The target is a YafO family toxin from a type II toxin-antitoxin system of Glaesserella parasuis.

Target sequence: MVEIYLSPFVIMTDGLAKLINDLMLLEQSMGHFRPDTIGNWGAFEENPRAMLALVKKVHVAVSNEDFERWKKKTGQNRKSDNYLIYTKHELEENTFLILDFITPDAHQKIKSKLSDIVLFAEIFQNCHSAKIAEHFRRFEEIK

Starting nanobody sequence: EVQLVESGGGVVQPGGSLRLSCVASRITFSQSVFAWYRQTPGNQRDWLATIFATGATEYADSVKGRFTVSRDNAKNTVYLQMNSLRPEDTALYYCRDFNSRYWGQGTLVTVSS

The two are predicted to dock like this:
């Protein structure tokens, strides 16, 4: 029973919907099931506000070139320039906010986007579940 | 291209009130999330308030209870009602559309005796 919400930066596509579902499989399995689209999993450790708001990123494979580069790599060694950025609510069980999907050149583009991302993560973390639904659109409707 | 135009700034005495407007064009206004920020010289822009597409609002602690953000979808306008103004509220005030990430040009508020 996973609740997934979307920030205003997220533009849904069928491709992104699959990536979100794959991310939830990783999260719900506590890492035991790692889809082939999901690679390096990390935080923004040099940003104290992002750390406090529990902002995380995963590198994702989106192009044939990404998958080709990943063929001989596993887990944290699978790096790309496509970031799916999210946070898990600390207090509301199994509740997530998808903050942004940055592609291509995510490593460069994130620098100008991170402060906005953190603002919405902070708002989300300080909300109870009913308030979250007032602020953010739900993902669940798309399966 | 998205355009955001702030207005309503001016000089006001401490304890006074002012209402800022931000008129947006070339966006789907009713679906957009807007915020107000302010900036003093030599400092980064400080977030003040966000209004969501549903009309729900969030405020920074420094302005909660004194400032009210609202929207009029028919006029494509976001407002910031500022009450009980203090000298430390003196700043350039910006509105921002989070969906496009665009900023307005800013409107100056000066609170002084």
């Amino acid at each position: 029973m996973v609740e997934i919400y979307l920030s205003p930066f997220v533009i849904m596509t069928d491709g992104l919907a699959k990536l979100i579902n794959d991310l939830m499989l990783l999260e719900q399995s506590m890492g035991h099931f790692r889809p082939d689209t999901i690679g390096n999993w990390g935080a923004f450790e040099e940003n104290p506000r992002a750390m406090l708001a529990l902002v995380k990123k995963v590198h994702v494979a989106v192009s044939n070139e990404d998958f080709e580069r990943w063929k001989k790599k596993t887990g944290q060694n699978r790096k790309s320039d496509n970031y799916l950025i999210y946070t898990k609510h600390e207090l509301e069980e199994n509740t997530f906010l998808i903050l942004d999907f940055i592609t291509p050149d995510a490593h460069q583009k994130i620098k100008s986007k991170l402060s906005d991302i953190v603002l919405f993560a902070e708002i989300f973390q300080n909300c109870h579940s009913a308030k979250i639904a007032e602020h953010f659109r739900r993902f669940e409707e798309i399966k | 291209e998205v355009q955001l135009v702030e207005s309503g700034g001016g000089v006001v005495q401490p304890g006074g009130s002012l209402r800022l407007s931000c008129v947006a064009s070339r966006i789907t206004f009713s679906q957009s999330v807007f915020a107000w920020y302010r900036q003093t010289p030599g400092n980064q822009r400080d977030w003040l308030a966000t209004i969501f597409a549903t009309g729900a609002t969030e405020y920074a602690d420094s302005v909660k209870g004194r400032f009210t953000v609202s929207r009029d979808n028919a006029k494509n306008t976001v407002y910031l009602q500022m009450n009980s103004l203090r000298p430390e509220d003196t700043a350039l005030y910006y509105c921002r559309d989070f969906n496009s990430r665009y900023w307005g040009q800013g409107t100056l508020v000066t609170v002084s005796s």

Every structure and outcome here is computed, with each verdict resting on the score of a predicted interface and none on an experiment.

The first mutant changes R to P at position 96, in the nanobody's CDR3, and is expected to reduce affinity sharply. In the starting design, R96 forms a salt bridge with D116 on a target helix. Proline has no charge to offer and also restricts the backbone, and either could explain why the complex is no longer modelled with confidence. The starting design remains the current lead.

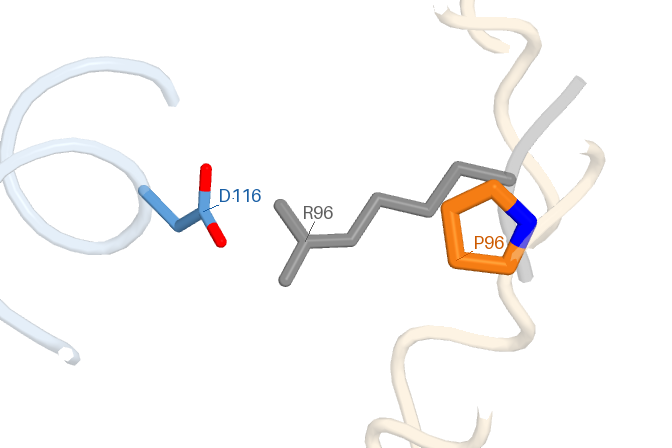
R to P at position 96 beside target D116, with the old side chain in gray, the new one in orange and target residues in blue. The close-ups each come from a single predicted structure, whose polar contacts are dashed; the description keeps to bonds found in a majority of the models.

Combining T to Y at position 54 and E to D at position 58, both in CDR2, with R to S at position 96 gives a mutant that is far inferior by the score. In the current lead, T54 hydrogen-bonds to the backbone of target E134, while E58 lies against target I123 and H135 and hydrogen-bonds to the histidine. Aspartate keeps the charge but has less reach, and serine cannot replace the salt bridge of R96. No reliable binding mode emerges, and the blame cannot be divided among the mutations.

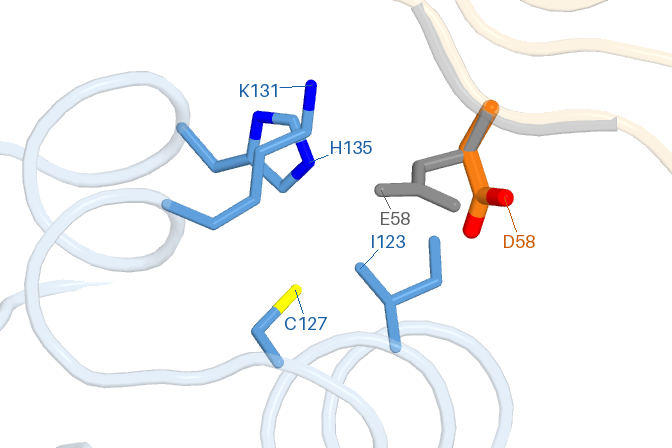
E to D at position 58, overlaid on the earlier pose, near target I123, C127, K131 and H135.

The next mutant carries A to Y at position 56, E to T at position 58 and F to W at position 98. Predicted affinity falls steeply. Binder A56 only grazes target E134 and H135, whereas F98 in CDR3 rests on the hydrophobic target residues F9, L119 and F120. The larger rings may crowd these sites, and threonine may fall short of target H135, but the placement is too uncertain to tell.

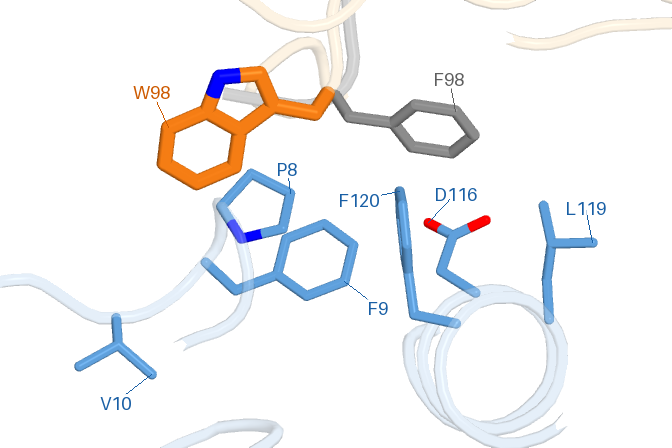
F to W at position 98, overlaid on the earlier pose, among target P8, F9, V10, D116, L119 and F120.

On its own, R to F at position 101 is expected to reduce affinity greatly. This CDR3 arginine leans on target F9 and K113 and forms salt bridges with target D100 and D116. Phenylalanine would remove the like-charge pairing with the lysine, but it leaves the aspartates without this partner. The mutant finds no convincing fit, suggesting that the attraction matters more than the repulsion.

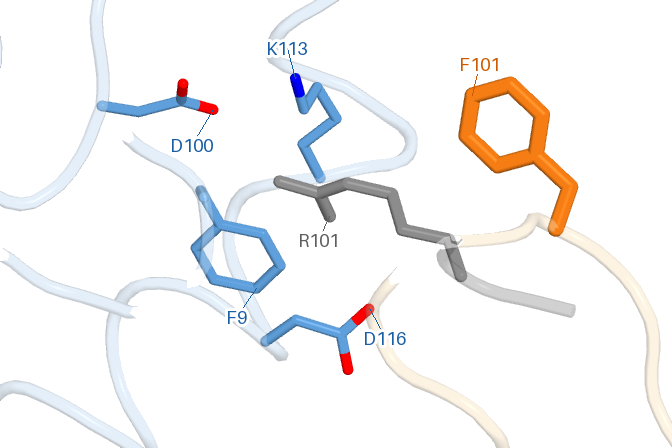
R to F at position 101 with target F9, D100, K113 and D116.

V to I at position 33, T to R at position 54 and N to V at position 99 together score far below the current lead. V33, in CDR1, sits against target P8 and F120, and N99, in CDR3, just brushes that proline. Isoleucine adds bulk at an existing contact, arginine puts a long, charged chain beside the backbone of target E134, and valine removes a polar amide. Without a trustworthy model of the complex, the cause stays open.

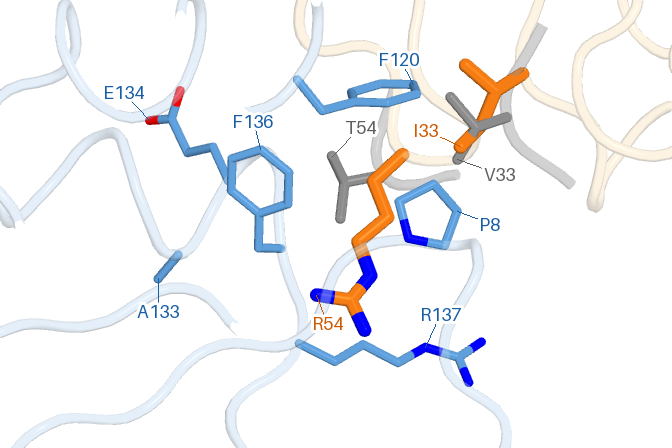
V to I at position 33 and T to R at position 54, with target P8, F120, A133, E134, F136 and R137.

Another mutant joins T to I at position 50, F to P at position 52 and N to D at position 99, and it is predicted to bind much more weakly. T50, in CDR2, hardly reaches target I123, but nearby F52 nestles among target F120, I123, H135 and F136. Losing that ring is a plausible reason for the poorly defined complex, although the added bulk at position 50 or the new charge at position 99 could contribute.

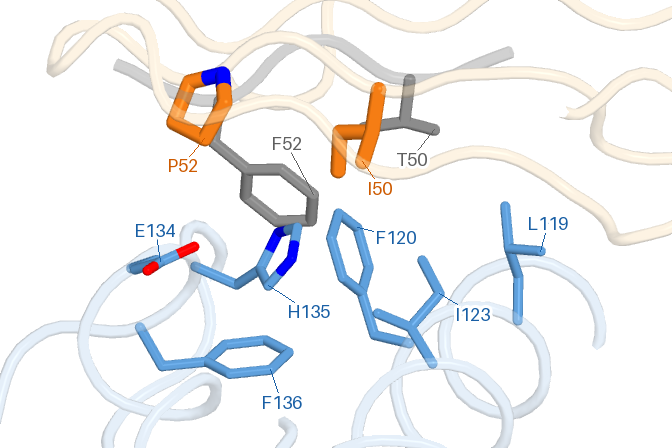
F to P at position 52 and T to I at position 50, with target L119, F120, I123, E134, H135 and F136.

F to L at position 52, with nothing else changed, is far inferior by the score. Leucine is still hydrophobic, yet the nanobody is no longer placed with confidence. The largely aromatic patch around target F120, H135 and F136 appears to need the size and flat shape of phenylalanine.

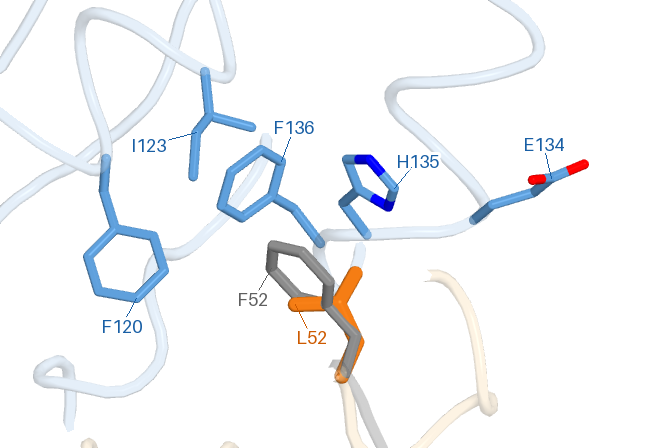
F to L at position 52, overlaid on the earlier pose, facing target F120, I123, E134, H135 and F136.

With F to S at position 52, a large loss of affinity is expected. A small, polar serine cannot cover the target surface that the ring occupied, which probably explains the absence of a dependable binding mode.

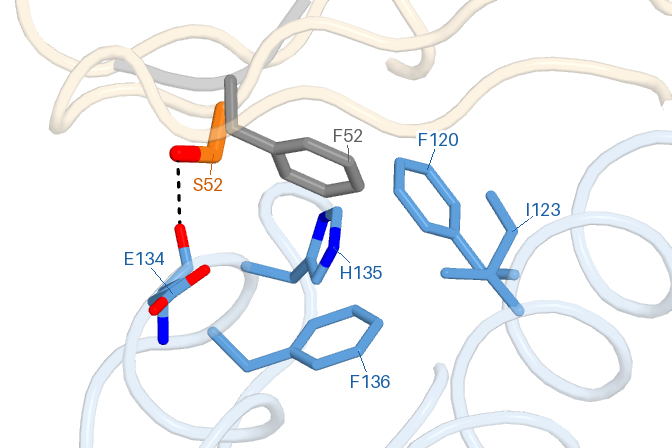
F to S at position 52 with target F120, I123, E134, H135 and F136.

Changing E to G at position 58 also scores much worse than the current lead. Glycine has no side chain to lie along target I123 or hydrogen-bond to target H135, and the modelled complex becomes uncertain. This mutant isolates position 58 and suggests that its glutamate matters, though extra backbone flexibility may play a part.

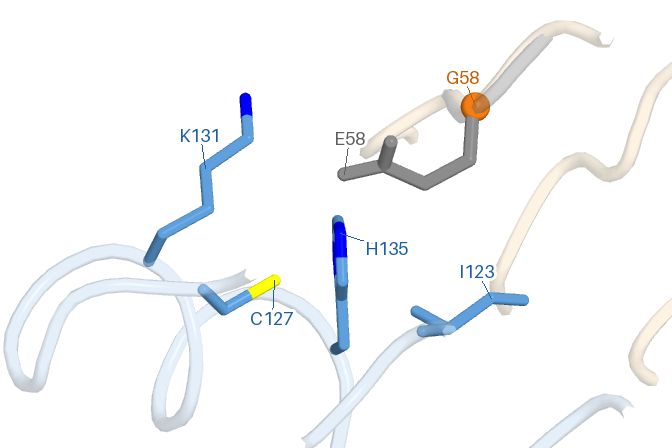
E to G at position 58, overlaid on the earlier pose, near target I123, C127, K131 and H135.

T to G at position 54 is expected to enhance affinity. The hydrogen bond to the backbone of target E134 disappears, and glycine makes no lasting contact of its own. Elsewhere, however, binder A56 settles against target H135 and binder F98 reaches target P8. Glycine may let CDR2 adopt a shape that seats its neighbors better, outweighing the lost bond. This mutant becomes the current lead.

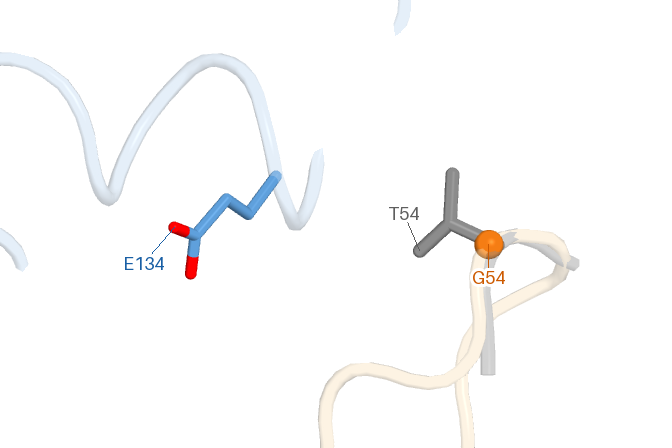
T to G at position 54 beside target E134.

On that background, A to S at position 56 is far superior by the score. Alanine simply rested on target E134 and H135. Serine stays against the glutamate and hydrogen-bonds both to its backbone and to the histidine, so a small hydroxyl seems well matched to this polar edge. Meanwhile, binder F98 trades its contact with target P8 for one with target D116. The current lead now carries G54 and S56.

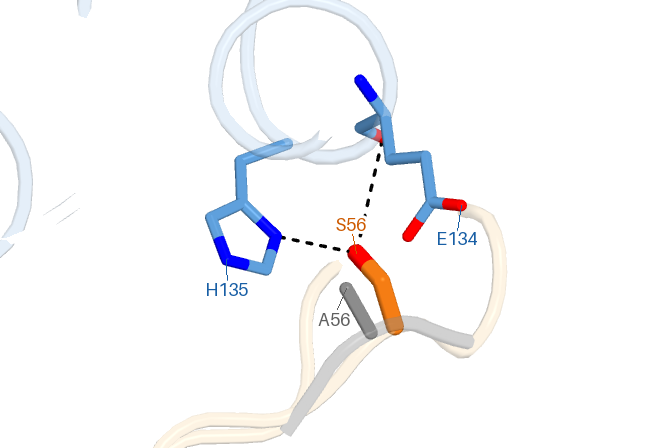
A to S at position 56 with target E134 and H135.

S to G at position 56, F to E at position 98 and R to D at position 101 are together expected to reduce affinity severely. Glycine gives up the serine's hydroxyl, glutamate brings charge to the site lined by target F9, L119 and F120, and aspartate would face target D100 and D116 with a like charge. Any of these could account for the lack of a credible complex, and the current lead stands.

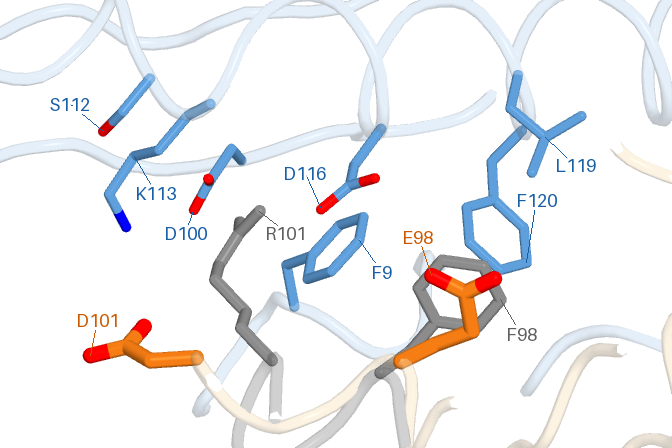
R to D at position 101 and F to E at position 98, overlaid on the earlier pose, with target F9, D100, S112, K113, D116, L119 and F120.

F to Y at position 52 proves far inferior by the score. The ring is retained, yet its placement among target F120, I123, H135 and F136 is no longer predicted reliably, perhaps because the hydroxyl finds no room or no partner. Taken with leucine and serine, this points to a site that is selective about both shape and polarity.

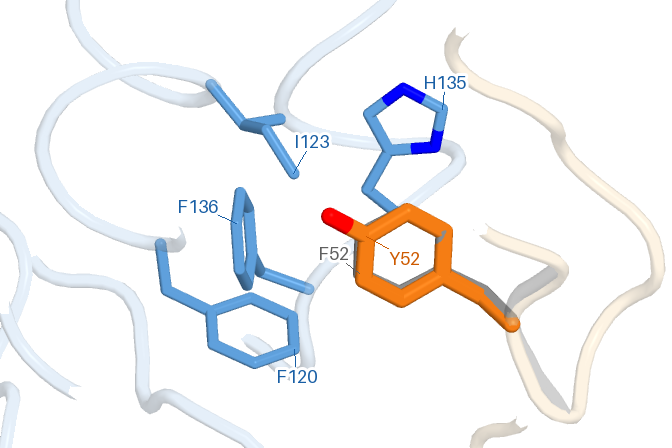
F to Y at position 52, overlaid on the earlier pose, among target F120, I123, H135 and F136.

A mutant with T to V at position 50, A to V at position 53 and F to I at position 98 is expected to enhance affinity. T50 only skimmed target L119, F120 and I123, whereas the similarly sized but nonpolar V50 packs against F120. I98 keeps target F9 and F120, lets go of D116 and L119, and picks up P8. Position 53, in CDR2, has no persistent target contact before or after.

Around these mutations, binder N99 gains a hydrogen bond to the backbone of target P8, while binder V33 loses target F120 and binder F52 loses target I123. The hydrophobic patch appears to be repacked favorably, but no single mutation can take the credit. All three pass into the current lead.

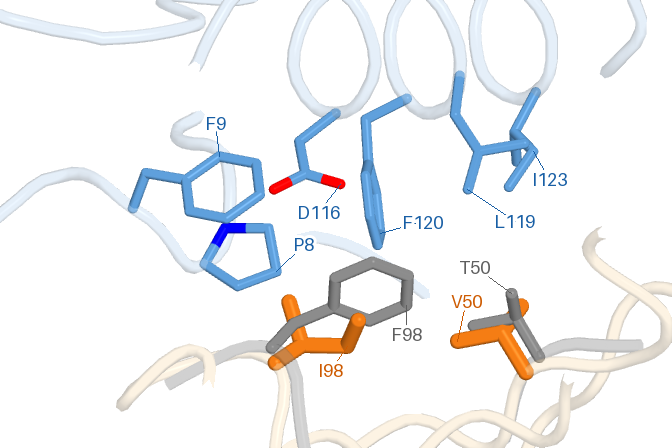
F to I at position 98 and T to V at position 50, with target P8, F9, D116, L119, F120 and I123.

N to I at position 99 leaves predicted affinity essentially unchanged. Isoleucine cannot make the side-chain hydrogen bond to the backbone of target P8 and scarcely meets that residue. Binder I98 also slips off the proline, and binder R101 loses its salt bridge with target D100 while packing against target D116. The contacts do not explain why these losses cost so little. The current lead keeps N99.

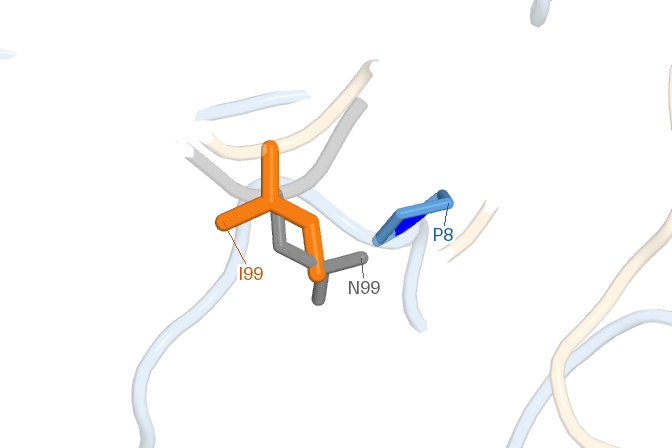
N to I at position 99 beside target P8.

The best design overall therefore carries V50, V53, G54, S56 and I98. It is far superior to the starting nanobody by the score, and its interface is modelled with confidence.

Final sequence: EVQLVESGGGVVQPGGSLRLSCVASRITFSQSVFAWYRQTPGNQRDWLAVIFVGGSTEYADSVKGRFTVSRDNAKNTVYLQMNSLRPEDTALYYCRDINSRYWGQGTLVTVSS

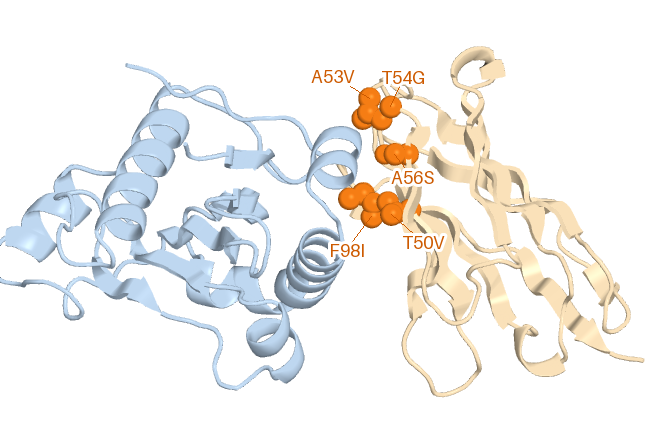
The whole final complex, with the target in pale blue, the nanobody in pale orange and the side chains that differ from the start as orange spheres.

The predictions favor a binder that covers the target's hydrophobic patch with closely fitting nonpolar side chains. Binder F52 meets target F120, H135 and F136, binder V33, V50 and I98 share the surface formed by target P8, F9 and F120, and framework W47 covers target L119 and I123. Position 52 looks especially strict, since leucine, serine and tyrosine each score far worse than phenylalanine.

On one flank, the predictions favor arginines at binder positions 96 and 101, both pairing with target D116 and the latter also with target D100. On the other, they favor glycine at position 54, a small hydroxyl at position 56 for target H135 and the backbone of target E134, and glutamate at position 58, which in the final model hydrogen-bonds to target H135 and forms a salt bridge with target K131. Binder position 99 accepts either asparagine or isoleucine. The changes to avoid, by these predictions, are replacing F52, removing the side chain of E58 and giving up the positive charges that face the target's aspartates.